# Fitting a minibinder to the sheet of a bacterial ThiamineS protein

The site on this bacterial ThiamineS protein posed a mixed chemical problem. A phenylalanine and two valines lay exposed on its strands, bordered by arginines, a glutamate and loops with accessible backbone. A binder had to cover the greasy patch while accommodating the polar groups around it.

Target sequence: MKVLIPGALRSYTDSAQAEADGATLAEVVTALDLQYPGIAFRMVDEQGRIRRHIRFFVDGQPVHDLGRPADPQGELVIVQALSGG

Starting minibinder, 94 residues: SIEHDEYMATPLTVNGKRYFLAIIYLVDEAQIDVILIDSDGVYNGYGLEVPPPRTQRELRRQIKQAVREAIERFRRSPDVSEDVLREIARRILN

The two are predicted to dock like this:
């Protein structure tokens, strides 16, 4: 699936766009971290929960549970909130 | 009363280019963030501190105000065209 990377995380990817696959969104995040070591800890905690200042959207809809199935044809947009720290 | 963060997000296509608009109410900060991301990853953001809304209707009113102010801020950016600002206004303010 296509992934849009927020500006704050572009130091990991050197690009606004990435691609990663997995059966669930959690596995997609793991696949991103294999390509860009360290990026997952910027987005999720050690319990696999999305960090407070990070938001995930799939096709314009908010995502609260990374255990949901990933759609290989979908687009994951990762957004960093301006506030919170 | 509103007890948790709220989100509104939509993709936009303007003159063949894709954007992502996200509006986030942060309950703990009493702040509305308006964030525009283009397909090249260029990020434009504006935050408005608001009195904590007590109802969804009040929150929607505050969101519209935050978007009006964000449009004026984004107008100063070389990366955001007037056509994009007009589409944001059409989607959120009308």
């Amino acid at each position: 699936m296509k992934v849009l990377i927020p500006g704050a995380l572009r130091s990991y990817t050197d690009s606004a766009q990435a691609e990663a696959d997995g059966a669930t969104l959690a596995e997609v995040v793991t696949a991103l971290d294999l390509q860009y070591p360290g990026i997952a800890f910027r987005m999720v905690d050690e319990q696999g929960r999305i960090r407070r200042h990070i938001r995930f959207f799939v096709d314009g809809q908010p995502v609260h549970d990374l255990g949901r199935p990933a759609d290989p044809q979908g687009e994951l947009v990762i957004v960093q909130a301006l506030s919170g720290g | 009363s509103i007890e948790h963060d709220e989100y509104m997000a939509t993709p936009l296509t303007v003159n063949g280019k894709r954007y992502f608009l996200a509006i986030i109410y942060l309950v703990d900060e009493a702040q509305i963030d308006v964030i525009l991301i283009d397909s090249d990853g260029v990020y434009n953001g504006y935050g408005l501190e608001v009195p904590p809304p007590r109802t969804q209707r009040e929150l929607r009113r505050q969101i519209k105000q935050a978007v009006r102010e964000a449009i004026e801020r984004f107008r100063r950016s070389p990366d955001v065209s007037e056509d994009v600002l007009r589409e944001i206004a059409r989607r959120i303010l009308n």

Every structure here was predicted, and every binding outcome was computed from those models rather than measured. Each round modified the working design, meaning the best variant so far, and was compared with it.

## The central patch and the target's tail

Round 1 made the replacement A9G in the binder's first strand, where alanine had rested against target F57. The predicted outcome was a gain in binding. Glycine only grazed target F57 and G60, while binder Y7 traded its hydrogen bond to target R55 for bonds to H64 and the V63 backbone. Removing the methyl may have let the strand settle differently. A9G was carried forward.

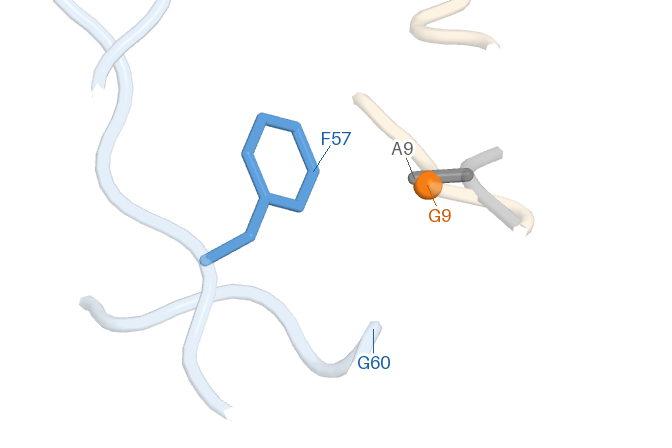
A9G beside target F57 and G60, with the old side chain in gray, the new in orange and target residues in blue. These views use one predicted model apiece and draw its polar contacts as dashes; the text counts only contacts that most of the models share.

Round 2 tried I35T in the third strand, where isoleucine had touched target V79 and L82. Modelled in the complex, this variant seemed a weaker binder. Threonine reached only V79, and binder L26 lost contact with target A81. A smaller, more polar side chain probably covered this nonpolar spot less well, and isoleucine stayed.

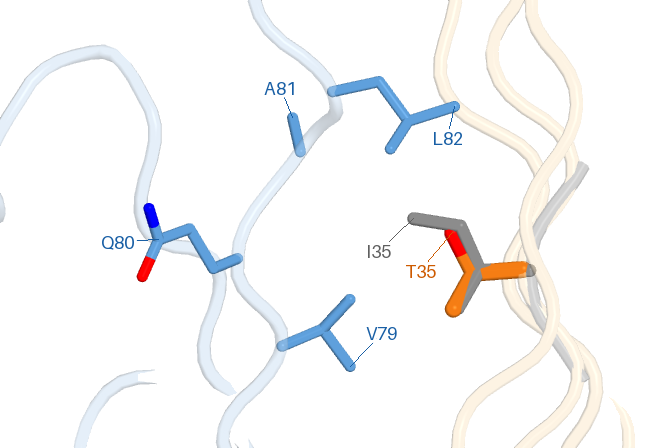
I35T with target V79, Q80, A81 and L82.

Round 3 introduced I24A in the second strand, at a residue that had leaned on target R55 and A81. Predicted affinity declined from that of the working design. Alanine made no lasting contact, binder Y7 lost its bond to the target V63 backbone, and binder L26 left target A81. A methyl was presumably too short to span the gap, so I24 remained.

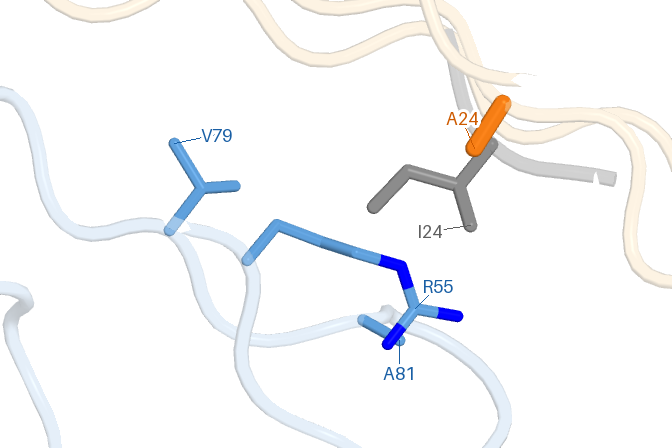
I24A facing target R55, V79 and A81.

Round 4 tested D33F in the third strand. The aspartate had lain against L82 in the target's C-terminal tail and hydrogen-bonded to its backbone. As a result of the replacement, computed affinity decreased. Phenylalanine touched target A81, L82 and S83, but binder L26 and I35 lost their respective contacts with A81 and L82. The bulky ring may have fitted awkwardly along the tail, and it was dropped.

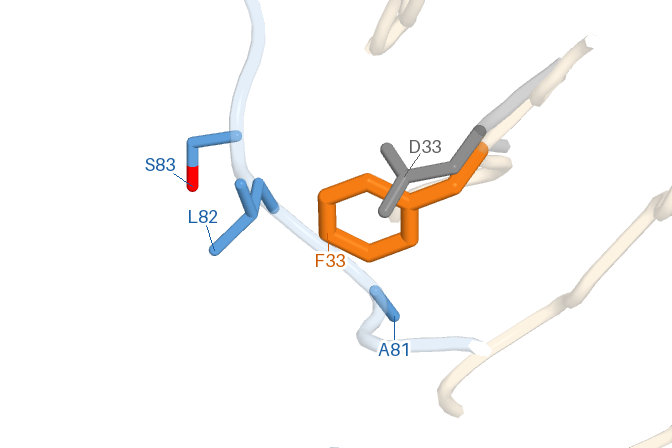
D33F alongside target A81, L82 and S83.

## The polar rim and the second strand

Round 5 combined I24K with D28R. Binder I24 had contacted target R55 and A81, and D28, in a binder loop, had formed a salt bridge with target R52. The predicted effect was strongly unfavorable. The binder could not be placed reliably, so no new contacts could be read. Adding positive charges near two target arginines was a plausible cause, although the replacements could not be judged separately. The pair was discarded.

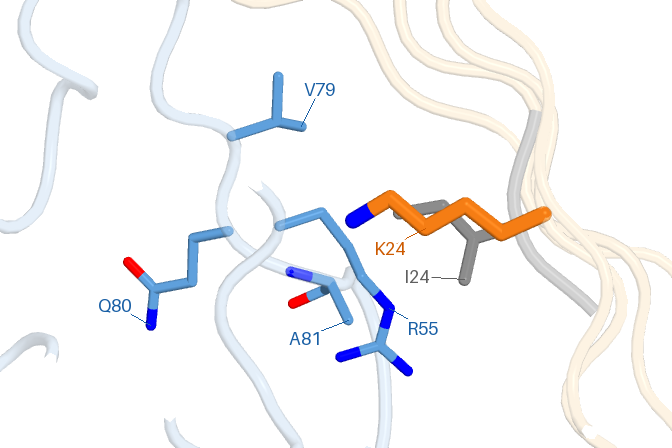
I24K with target R55, V79, Q80 and A81.

Round 6 made S39Q in a binder loop, where serine had hydrogen-bonded through its backbone to target Q17. The binder's modelled hold on the target was essentially unchanged. Glutamine made the same bond, as might be expected of an interaction that did not use the side chain. The working design kept serine.

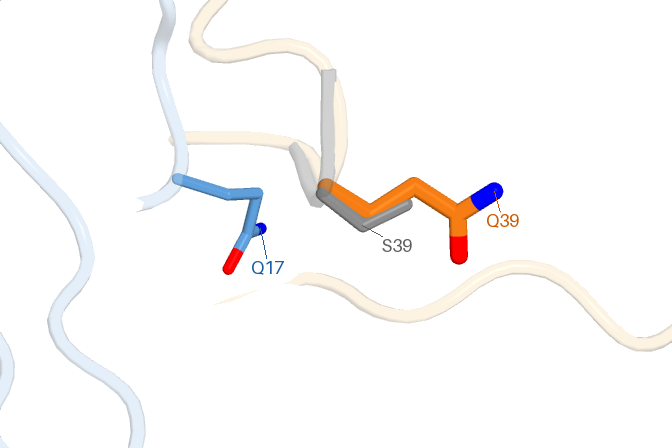
S39Q next to target Q17.

Round 7 tried A22F in the second strand, where alanine had sat against target F57 and V79. The computed outcome was a loss of binding. Phenylalanine kept both contacts and added target R55, but binder I24 came away from target R55 and A81, and binder Y7 lost its bond to the target V63 backbone. The ring probably crowded its neighbours, and alanine was retained.

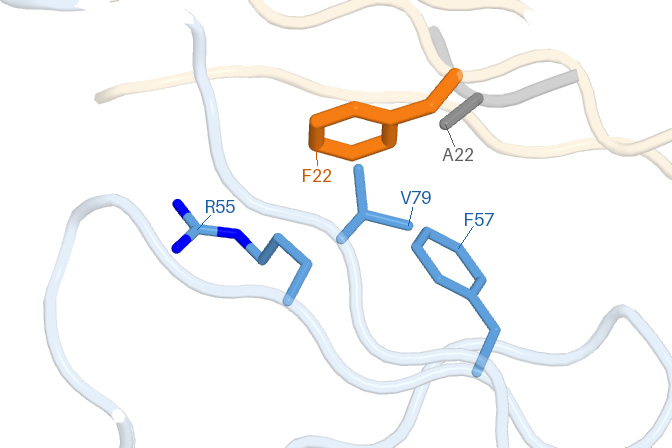
A22F among target R55, F57 and V79.

Round 8 paired F20L with D28R. In the binder's second strand, F20 had covered target F57, G60, V77 and V79, while binder D28 had bridged to target R52. In the modelled complex, this variant appeared a far stronger binder, and both replacements were carried forward.

Leucine kept F57, G60 and V77, and the new arginine lay against R52 despite their like charges. Binder L26 and Q31 gained contacts with target S83 and binder Y43 reached target P6, while binder I37 left target L4. A smaller residue at position 20 may have let the sheet reseat, but neither replacement was tested alone, and losing a salt bridge offered no obvious explanation.

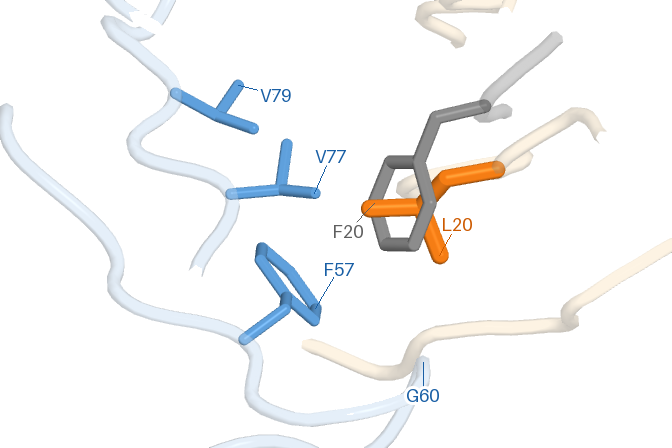
F20L against target F57, G60, V77 and V79.

## The flanking loops

Round 9 brought together D33M and D40F. Binder D33 had touched target L82 and bonded to its backbone, whereas D40, in a binder loop, had only brushed target L4, A16 and Q17. Expected affinity fell below that of the working design. Methionine scarcely reached target A81 and L82, and phenylalanine only skimmed A16 and Q17. Binder L26, Q31 and I35 each lost a contact with the target's tail. The pair apparently added hydrophobic surface without burying it usefully, and was set aside.

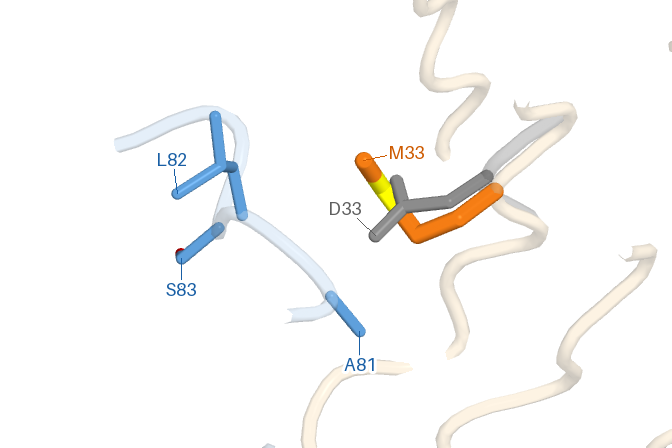
D33M near target A81, L82 and S83.

Round 10 tested P11H in the first strand, where proline had rested on target G60. With this replacement, predicted affinity decreased sharply. Histidine touched target D59 and G60 and hydrogen-bonded to the G60 backbone, so the contacts did not explain the result. Proline's compact shape or its restraint on the backbone may have mattered, and it stayed.

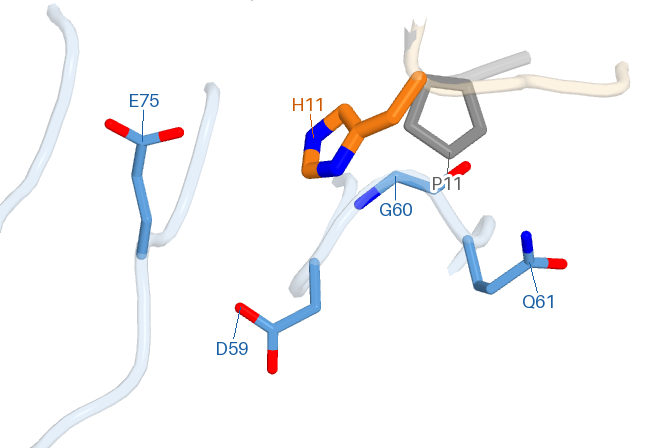
P11H with target D59, G60, Q61 and E75.

Round 11 combined L20S and Y43V. Binder L20 had contacted target F57, G60 and V77, and Y43, in the binder's fourth strand, had touched target P6 and bonded to the I78 backbone. The computed effect on binding was highly unfavorable. Serine made only glancing contact with target G60 and V77, as did valine with target R10, although binder I37 picked up V77. Thinning the interface in two places probably caused the loss, in unknown shares. Neither replacement was kept.

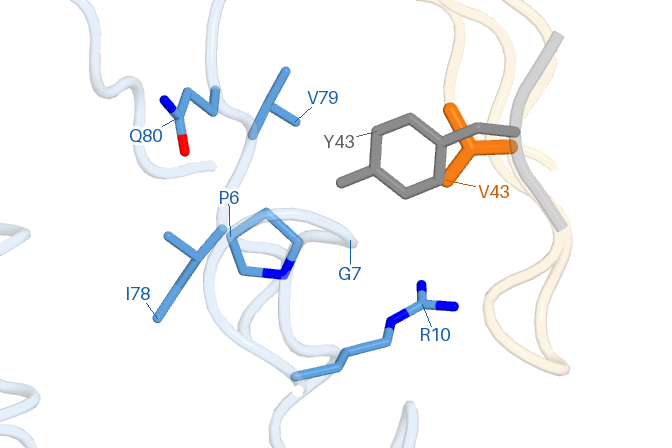
Y43V with target residues including P6, G7, R10 and I78.

Round 12 made Y43E alone, again replacing the tyrosine that had met target P6 and the I78 backbone. The binder's predicted hold tightened. Glutamate formed a salt bridge with target R10 and a hydrogen bond to the G7 backbone. A carboxylate seemed well suited to this helical stretch, which offered both a positive charge and a backbone partner. Y43E joined the working design.

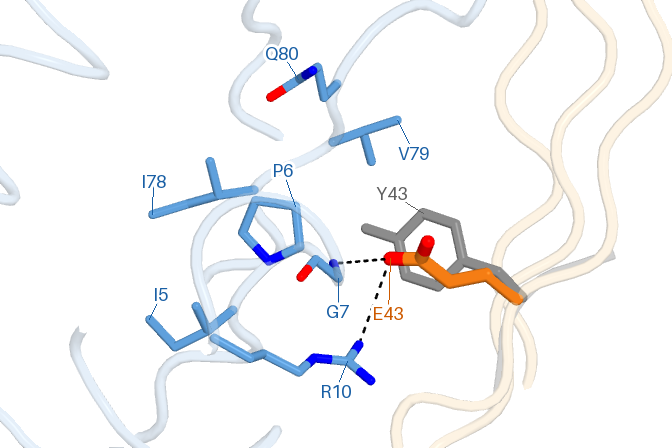
Y43E with target residues including P6, G7, R10 and I78.

## The middle strands and their borders

Round 13 tried D33L, where aspartate had touched target L82 and bonded to the backbone of L82 and S83. The predicted outcome was no real change in binding. Leucine lay against target A81 and L82, while binder A22, L26 and I35 lost contact with target V79, A81 and L82, respectively. Its own packing may have offset these losses, which suggested that the aspartate's hydrogen bonds were replaceable. D33 stayed.

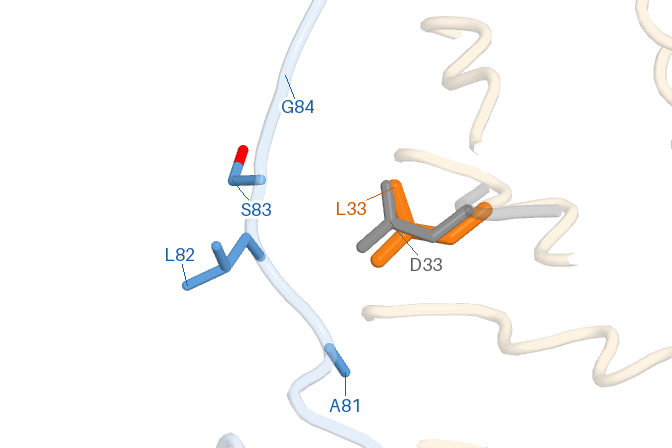
D33L beside target A81, L82, S83 and G84.

Round 14 introduced A22V at the alanine facing target F57 and V79. Modelled with the target, the variant seemed about as good a binder as the working design. Valine touched the same two residues, so there was apparently room for a little more bulk but no reward for it. Alanine was kept.

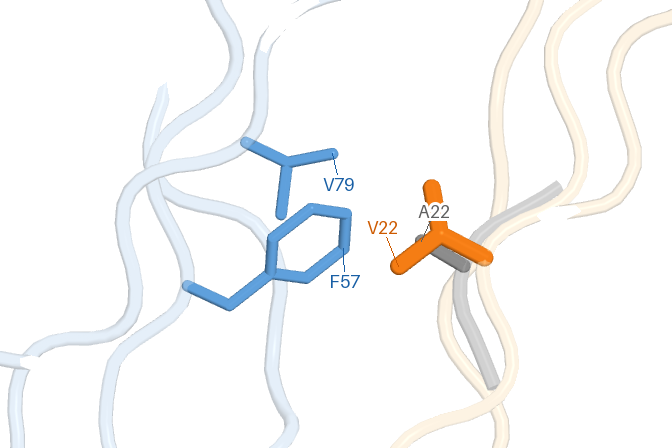
A22V facing target F57 and V79.

Round 15 tested L20V, where leucine had spanned target F57, G60 and V77. Computed affinity declined relative to the working design. Valine no longer reached V77, and binder L26 left target A81, though binder I37 gained target V77 and binder D33 gained a bond to target S83. The shorter, beta-branched side chain probably filled the patch less well, and leucine remained.

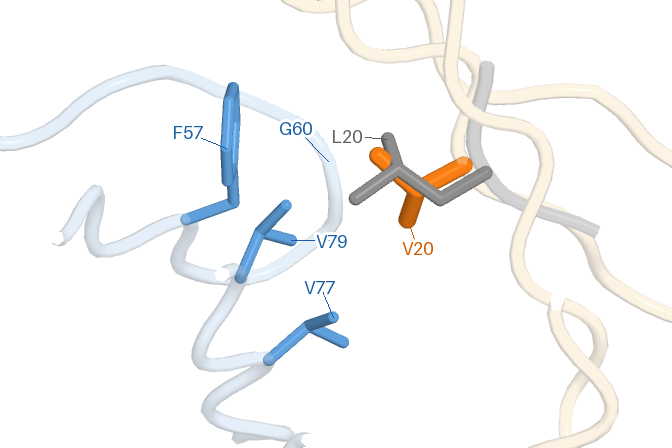
L20V over target F57, G60, V77 and V79.

Round 16 paired D33P with G41A. Binder D33 had contacted target L82 and bonded to the L82 and S83 backbone, while G41, in the binder's fourth strand, had made a backbone hydrogen bond to target R10. As a result of the pair, modelled affinity decreased. Alanine kept that bond and added target L4 and A16, but proline hardly touched the tail. Binder A22 and I37 lost target V79 and binder I35 lost target L82, though I37 gained target V77 and binder E43 gained target P6. Proline, which lacks a backbone NH, may have distorted the third strand, but its role was not isolated. Both were dropped.

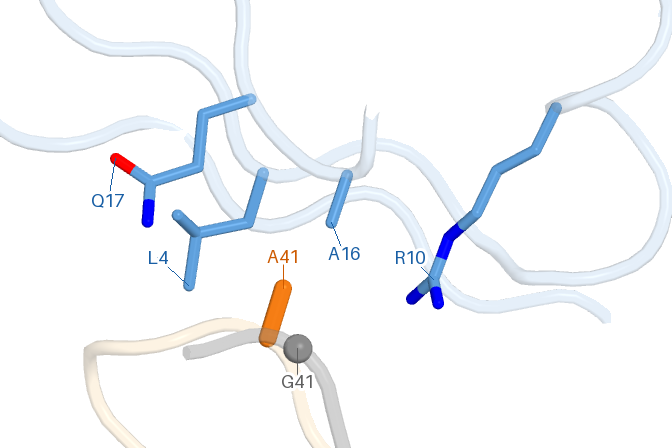
G41A with target L4, R10, A16 and Q17.

## Around the target's R55 and F57

Round 17 made Y7T in the first strand. Tyrosine had lain across target R55, F57, P62 and H64, with hydrogen bonds to H64 and the V63 backbone. The predicted effect on binding was favorable. Threonine gave up V63 and H64, kept the other contacts and hydrogen-bonded to R55, while binder A22 lost target V79. A hydroxyl on a short side chain may have engaged the arginine with less crowding. Y7T was carried forward.

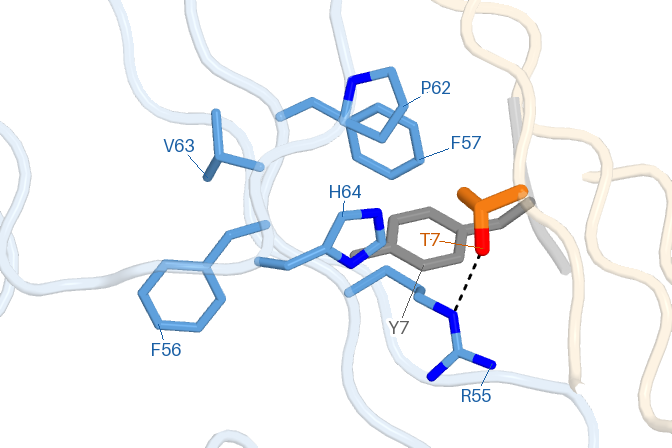
Y7T with target residues including R55, F57, P62 and H64.

Round 18 combined L20F and I24R. Binder L20 had touched target F57, G60 and V77, and binder I24 had touched target R55 and A81. The modelled hold on the target loosened greatly. Phenylalanine met the same residues as leucine, while arginine bonded to the target R52 backbone and pressed against R55. Binder D5 and T7 lost their salt bridge and hydrogen bond to R55, and binder L26 left target H53, although binder A22 and I37 regained target V79 and L4. Repulsion at R55 seemed the likeliest cause, but phenylalanine could have contributed. Neither was kept.

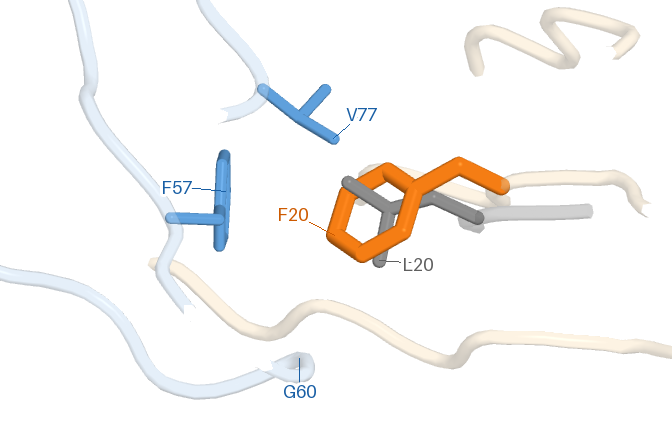
L20F against target F57, G60 and V77.

## The interface as a whole

The best design came from round 17. It carried Y7T, A9G, F20L, D28R and Y43E, and was predicted to bind far better than the start.

Final sequence: SIEHDETMGTPLTVNGKRYLLAIIYLVREAQIDVILIDSDGVENGYGLEVPPPRTQRELRRQIKQAVREAIERFRRSPDVSEDVLREIARRILN

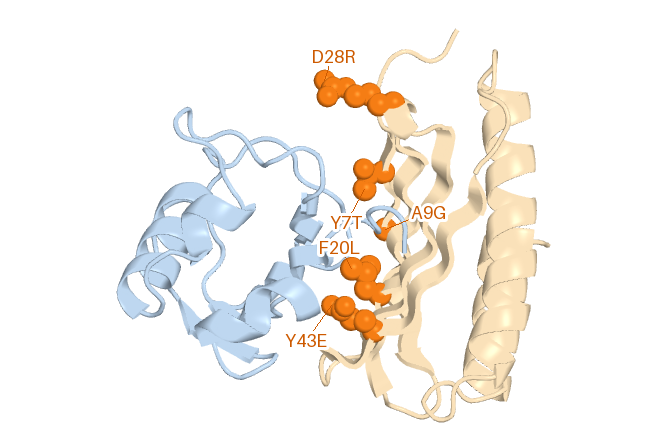
The final complex, with the target in pale blue, the binder in pale orange and side chains that differ from the start as orange spheres.

The predictions favored medium-sized aliphatic side chains at the centre: binder L20 over target F57, G60 and V77, binder I24 against target R55 and A81, and binder I35 on target V79 and L82. Nearby binder positions did best with compact residues, namely glycine at 9, proline at 11 and alanine or valine at 22.

At the rim, the models preferred threonine at binder position 7 for target R55 and glutamate at 43 for target R10 and G7. Aspartate and leucine served about equally at 33, as did serine and glutamine at 39. Binder D5, R18 and E29 formed salt bridges but were never varied, and binder R28 was favored only together with F20L.

The changes to avoid, on these predictions, were shrinking the binder's L20, I24 or I35, or placing phenylalanine at 22 or 33 or histidine at 11. Positive charge at 24, beside target R55, also looked risky, though it was only tried alongside other replacements.